Interviewer: The starting design is a 70-residue minibinder against KhpA, an RNA-binding protein from Actinomycetota.

The target sequence: MRMDTAETIGTDQAASSMPSDKVADLVEYIVCGLVDDEDAVALDVTDSASDTLIEVSCAEQDAGRIIGRHGRTIKAIRTLARALGQRVGTAVEVEVLG

The starting design: NRRQGRKSRAARRARRQAAFLEVLEIPNFTEEQLEAFYETAILAGKPEEVFRQTVRVAEENGFDVERFLQ

In silico complex, binder last:
């Protein structure tokens, strides 16, 4: 029994036991509200010891909605992702593929 | 550790919303972070309760709420 006292690697209450999972949920919530095709949204999350890279995939017509005018929207997403990442112990980068 | 291809699912929206709202609990919330929260909440078209919580936090941190809404 281990959950017990810590978020031990390999111990999960489901797929959402990693610190970066919460940041991915944040990013996904925002992105899904911005796009026309929610079903095409996918996040690839890569964790290292102290960093997390979140790569967002979407339908071609939606990339501009995520980026926003002058990059304003993706900048806001990055600001929140970094803030929540710092709270959970990881330095977060967010990139839009495409 | 890599997890590929997290697909969006409408059934998971509540978990995602909780993660978004957890941002408001970050201590020493900066004006830049609050502006980012407002922008993403407005653009994502989220429930009125999300906007109301954002206003509450802005007021608690001494930000001029009307400035953000203009």
């Amino acid at each position: 029994m281990r959950m017990d006292t810590a978020e031990t690697i390999g111990t999960d209450q489901a797929a959402s036991s990693m610190p970066s999972d919460k940041v991915a949920d944040l990013v996904e919530y925002i992105v899904c509200g911005l796009v026309d095709d929610e079903d095409a949204v996918a996040l690839d999350v890569t964790d290292s010891a102290s960093d997390t890279l979140i790569e967002v995939s979407c339908a071609e017509q939606d990339a501009g909605r995520i980026i926003g005018r002058h990059g304003r929207t993706i900048k806001a997403i990055r600001t929140l992702a970094r803030a929540l990442g710092q709270r959970v112990g990881t330095a977060v980068e967010v990139e839009v593929l495409g | 550790n890599r997890r590929q291809g997290r697909k969006s699912r409408a059934a998971r929206r509540a978990r995602r919303q909780a993660a978004f709202l957890e941002v408001l609990e970050i201590p020493n919330f900066t004006e830049e972070q609050l502006e980012a929260f407002y922008e993403t909440a407005i653009l994502a078209g989220k429930p009125e309760e999300v906007f109301r919580q954002t206003v509450r936090v802005a007021e608690e941190n001494g930000f001029d709420v009307e400035r953000f809404l203009q």

How does it sit?

Designer: Its first helix lies across target L26, Y29 and I30, with salt bridges to K22, D25 and E28. Its second covers target A76, T79, L80 and A83, and its third reaches target Y29. All structures and binding outcomes here are computed, with no laboratory measurement. Each variant is compared with the parent, the best design so far, and only improvements carry forward.

Interviewer: Binder K46 touches target Y29 and hydrogen-bonds to its backbone. Is K to F at position 46 favourable or unfavourable?

Designer: Unfavourable, in the prediction. Phenylalanine still rests against Y29, but its ring cannot make the hydrogen bond, which probably explains the cost.

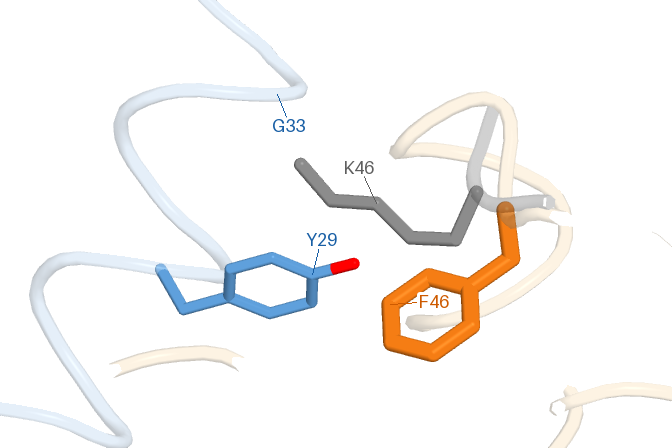
K to F at position 46 beside target Y29 and G33, with the old side chain gray, the new one orange and target residues blue. The close-ups each come from a single predicted structure, whose polar contacts are dashed; the text follows the consensus of the predictions, so the two can differ.

Interviewer: Binder R16 contacts target D25 and Y29 and forms a salt bridge with E28. R to D at position 16: gain, loss, or wash?

Designer: A predicted wash. Aspartate sits near the like charges of D25 and E28, but binder R9 gains a salt bridge to target D39 and binder R13 reaches Y29, perhaps compensating.

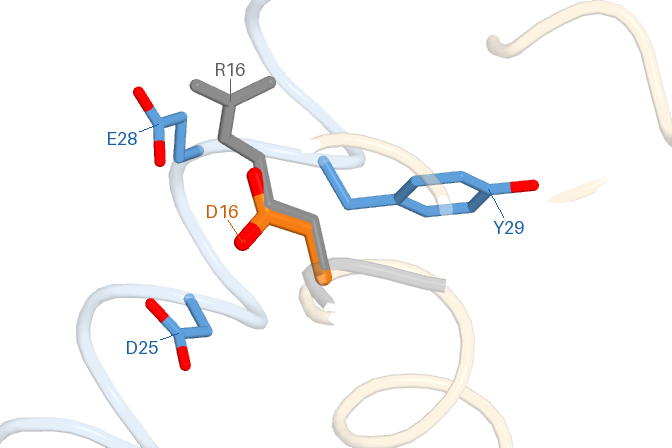
R to D at position 16, with target D25, E28 and Y29.

Interviewer: Binder V50 only grazes target Y29. Does V to Y at position 50 undermine what the parent does well?

Designer: No, it improves predicted binding and becomes the parent. The pose shifts, and the tyrosine lies against Y29 and hydrogen-bonds to it, apparently spanning a gap that valine cannot.

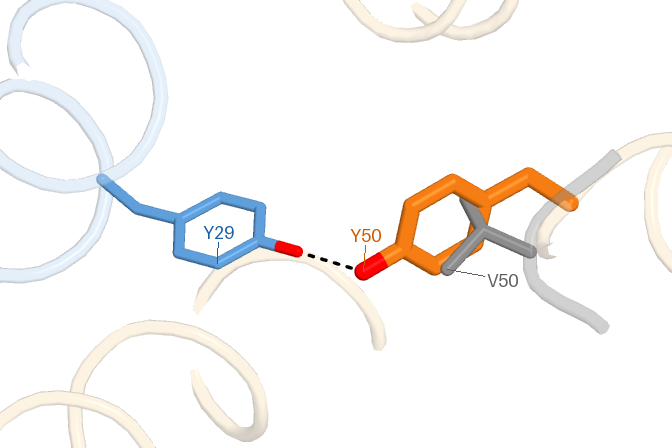
V to Y at position 50, with target Y29.

Interviewer: Binder F37 rests on target L80. Can a variant with F to L at position 37 out-bind the parent?

Designer: No, it is predicted to fall far short. Leucine still meets L80, but the pose moves, contacts with target I30 and L34 drop away, and binder Y50 loses its hydrogen bond. The larger ring may help seat the binder.

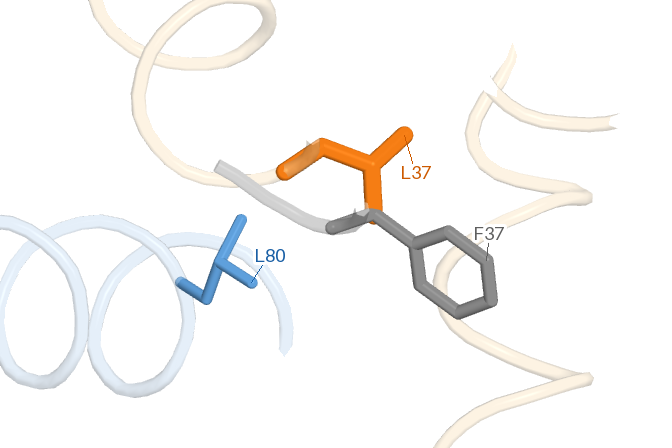
F to L at position 37, with target L80.

Interviewer: Binder V23 sits against target L26. Up, down, or flat: binding after V to S at position 23?

Designer: Sharply down in the prediction, which no longer places the binder reliably. A small polar side chain probably suits this hydrophobic patch poorly.

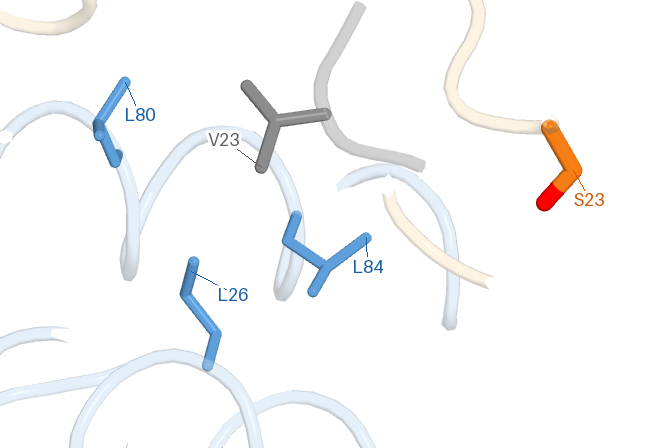
V to S at position 23, overlaid on the parent's pose, with target L26, L80 and L84.

Interviewer: Binder F29, in a loop, has no consistent contact with the target. Which way does F to L at position 29 shift affinity?

Designer: Upward; predicted affinity rises, and the substitution is kept. Leucine makes no lasting contact either, so the contacts don't explain the gain.

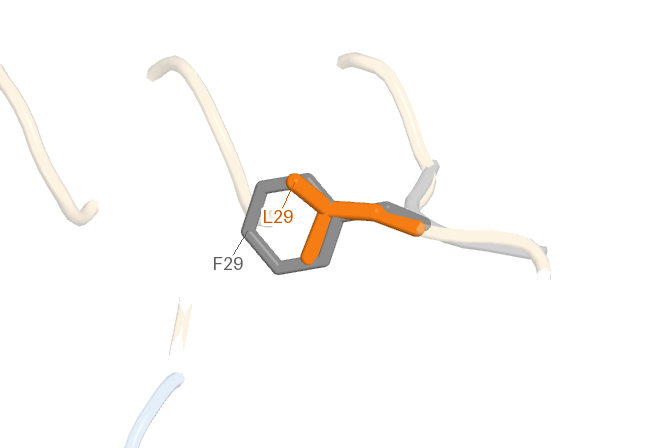
F to L at position 29, with no target residue near enough to draw.

Interviewer: In this new parent, F37 still meets target L80. Is F to L at position 37 favourable here?

Designer: It is predicted to be strongly unfavourable. The pose shifts, adding contacts with target T79 and L84, but binder F20 leaves target I30 and binder Y50 loses its hydrogen bond. Those losses seem to outweigh the additions.

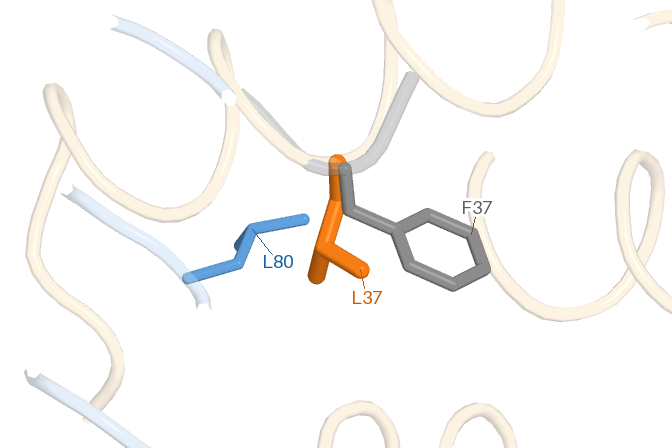
F to L at position 37, beside target L80.

Interviewer: Binder K46 now only brushes target Y29. K to F at position 46: gain, loss, or wash?

Designer: A wash, as modelled, so lysine stays. The ring settles against Y29, and binder E22 gains a salt bridge to target R87. This time lysine has no hydrogen bond to lose, which may explain the tolerance.

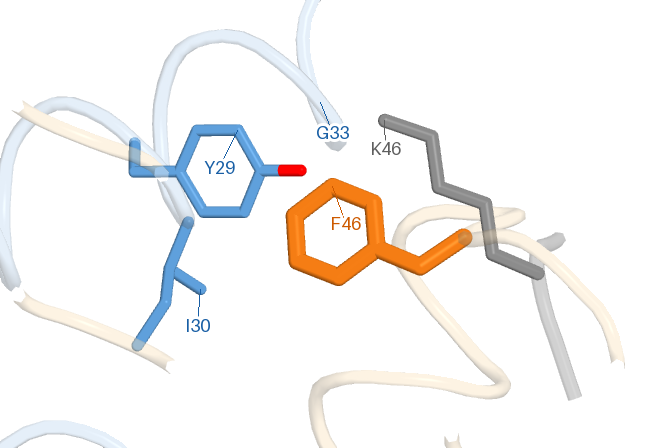
K to F at position 46, with target Y29, I30 and G33.

Interviewer: Binder Y50 hydrogen-bonds to target Y29. Does Y to W at position 50 undermine the parent?

Designer: Yes, predicted binding suffers badly. Tryptophan also hydrogen-bonds to Y29, so the contacts leave this unexplained. Its bulkier ring may fit less well.

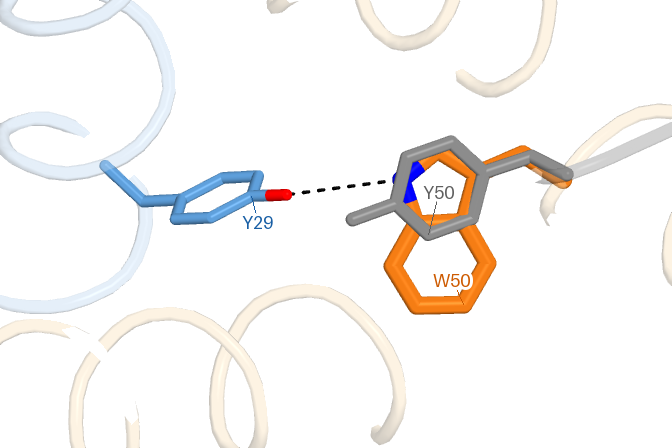
Y to W at position 50, with target Y29.

Interviewer: Starting from that same hydrogen-bonded tyrosine, can Y to V at position 50 beat the parent?

Designer: No, it falls short in the prediction. Valine has no stable hold on the target, and although binder K46 now leans on target Y29, that apparently cannot replace the bond.

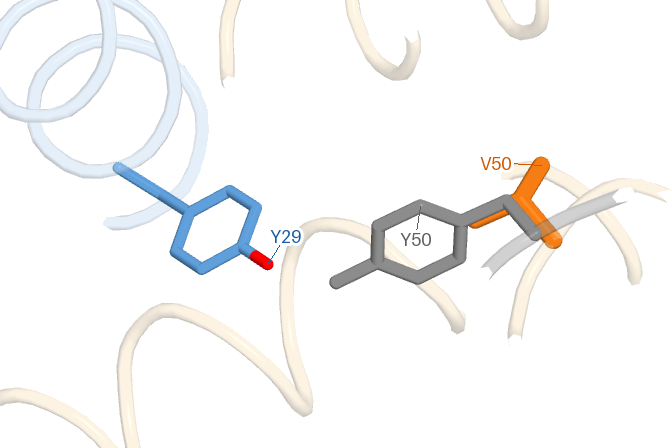
Y to V at position 50, with target Y29.

Interviewer: Binder A19 nestles against target D25 and L26. Up, down, or flat after A to I at position 19?

Designer: Predicted binding goes down. Isoleucine also reaches target K22, but binder R15 no longer lies against D25. The branched side chain may crowd a spot suited to alanine.

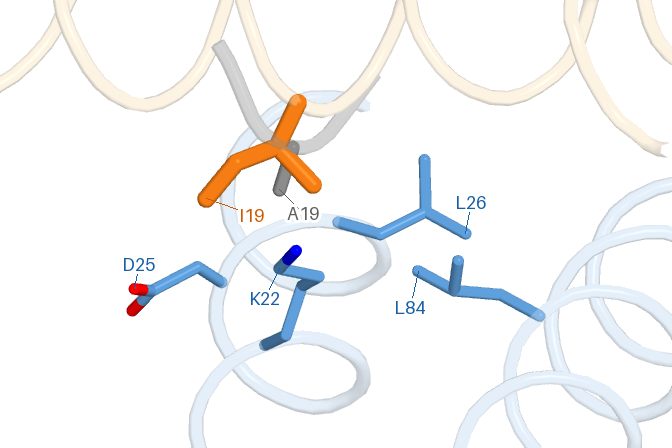
A to I at position 19, with target K22, D25, L26 and L84.

Interviewer: Binder R2 forms a salt bridge with target D44, and binder F20 covers target L26, Y29 and I30. Which way does affinity move with R to P at position 2 plus F to Y at position 20?

Designer: Upward, by prediction, and both carry forward. Proline gives up the D44 contact, while tyrosine keeps the ring's partners. A stiffer loop or the added hydroxyl could help, but neither substitution can be credited alone.

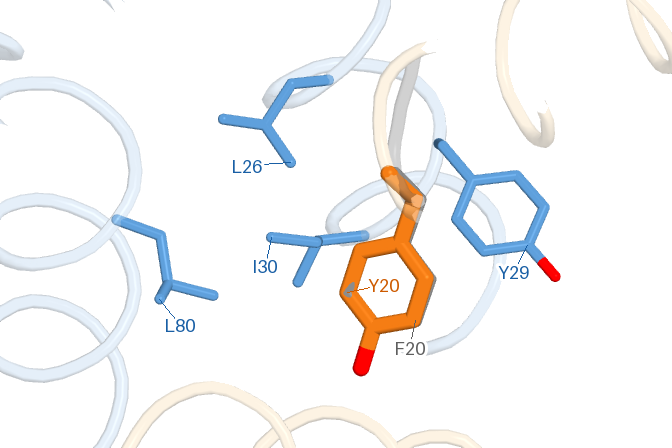
F to Y at position 20, with target L26, Y29, I30 and L80.

Interviewer: Binder Y20 now covers that patch, and binder K46 hydrogen-bonds to target Y29. Is Y to V at position 20, with K to V at position 46, favourable or unfavourable?

Designer: Very unfavourable, as computed. Both valines touch Y29, but position 20 loses target L26 and I30, and the hydrogen bonds from binder positions 46 and 50 disappear. The shorter side chains probably leave the site underfilled, though their effects cannot be separated.

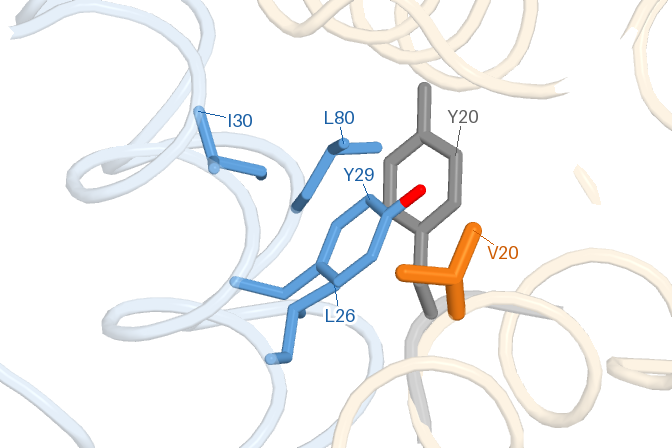
Y to V at position 20, with target L26, Y29, I30 and L80.

Interviewer: Binder E39 makes only glancing contact with target R72 and A76. E to R at position 39: gain, loss, or wash?

Designer: A predicted loss. Arginine touches them just as lightly, so the likely cause is placing a positive charge near R72.

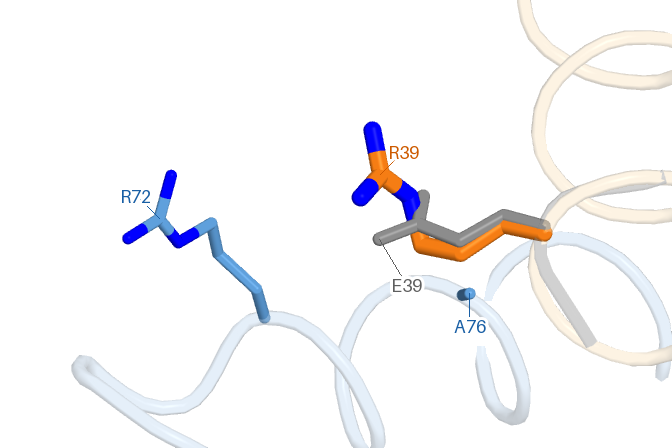
E to R at position 39, with target R72 and A76.

Interviewer: Binder F37 remains on target L80. Does F to L at position 37 undermine the current parent?

Designer: Yes, severely, in the prediction. Leucine keeps L80 and some contacts form elsewhere, while binder A19 loses target K22. That hardly explains so large a drop, but it again suggests a need for the ring's size or shape.

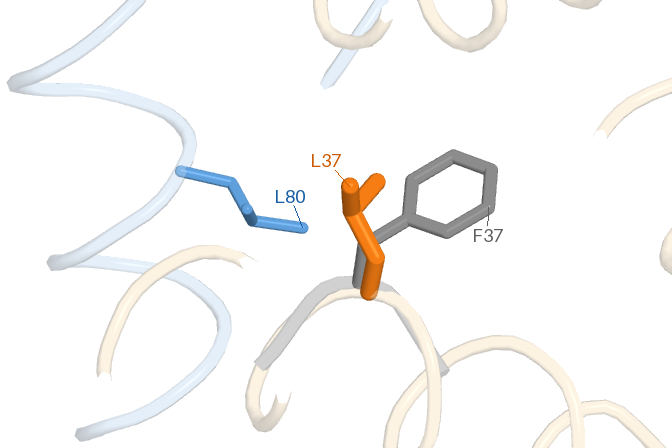
F to L at position 37, next to target L80.

Interviewer: At that same contact with target L80, can F to W at position 37 out-bind the parent?

Designer: No, it is predicted to tie, so phenylalanine stays. Tryptophan keeps L80, contacts around target R87 rearrange, and binder Y50 sits less snugly on target Y29. Another aromatic side chain seems able to fill the role.

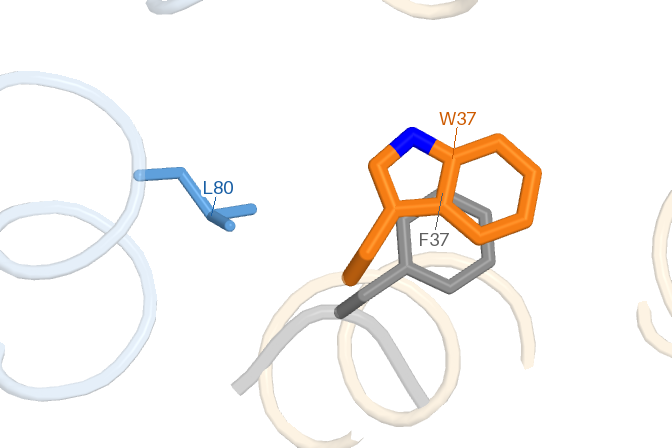
F to W at position 37, with target L80.

Interviewer: Binder Y50 both rests on and hydrogen-bonds to target Y29 in this parent. Up, down, or flat after Y to V at position 50?

Designer: Far down, as modelled. Valine fails to engage the target, and binder E25 loses its backbone hydrogen bond to target R87. New contacts, including a salt bridge from binder R13 to target E38, apparently cannot compensate.

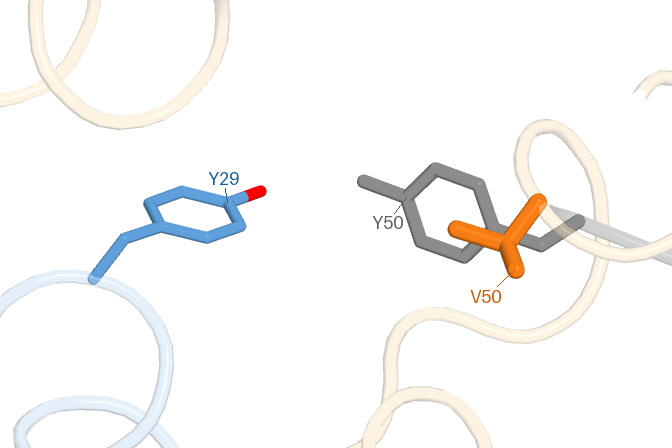
Y to V at position 50, beside target Y29.

Interviewer: Binder Y20 contacts target L26, Y29 and I30, and binder K46 hydrogen-bonds to Y29. Which way does affinity shift with Y to F at position 20 plus K to F at position 46?

Designer: Downward; affinity is expected to drop. Position 20 keeps its partners, but F46 touches Y29 without a hydrogen bond, and binder Y50 loses its packing there. The missing bond may contribute, as may the missing hydroxyl at position 20.

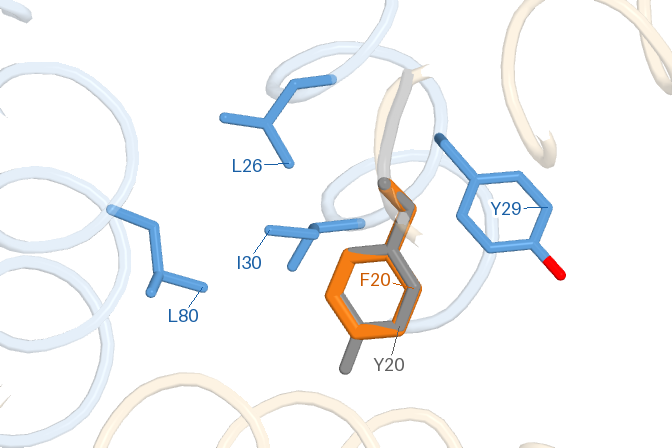
Y to F at position 20, with target L26, Y29, I30 and L80.

Interviewer: Which design comes out best overall?

Designer: The one combining R to P at position 2, F to Y at position 20, F to L at position 29 and V to Y at position 50. Its predicted binding is far better than the starting design's, and its interface is modelled with confidence.

Its sequence: NPRQGRKSRAARRARRQAAYLEVLEIPNLTEEQLEAFYETAILAGKPEEYFRQTVRVAEENGFDVERFLQ

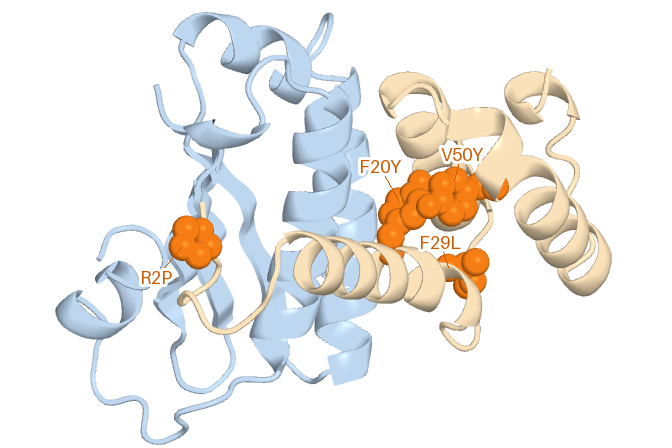
The whole final complex, with the target pale blue, the binder pale orange and side chains that differ from the start as orange spheres.

Interviewer: What does this target want from a binder?

Designer: The predictions favour covering the hydrophobic surface around target L26, Y29, I30 and L80. On the binder, that means an aromatic ring at position 20, nonpolar valine at 23, phenylalanine or tryptophan at 37, and small alanine at 19. They also favour hydrogen bonds to target Y29, from tyrosine at 50 and, less consistently, lysine at 46. Salt bridges line the edge, though the one from binder R16 looks replaceable.

They disfavour leucine at 37, serine at 23, valine or tryptophan at 50, the extra bulk of isoleucine at 19, and arginine at 39, near target R72.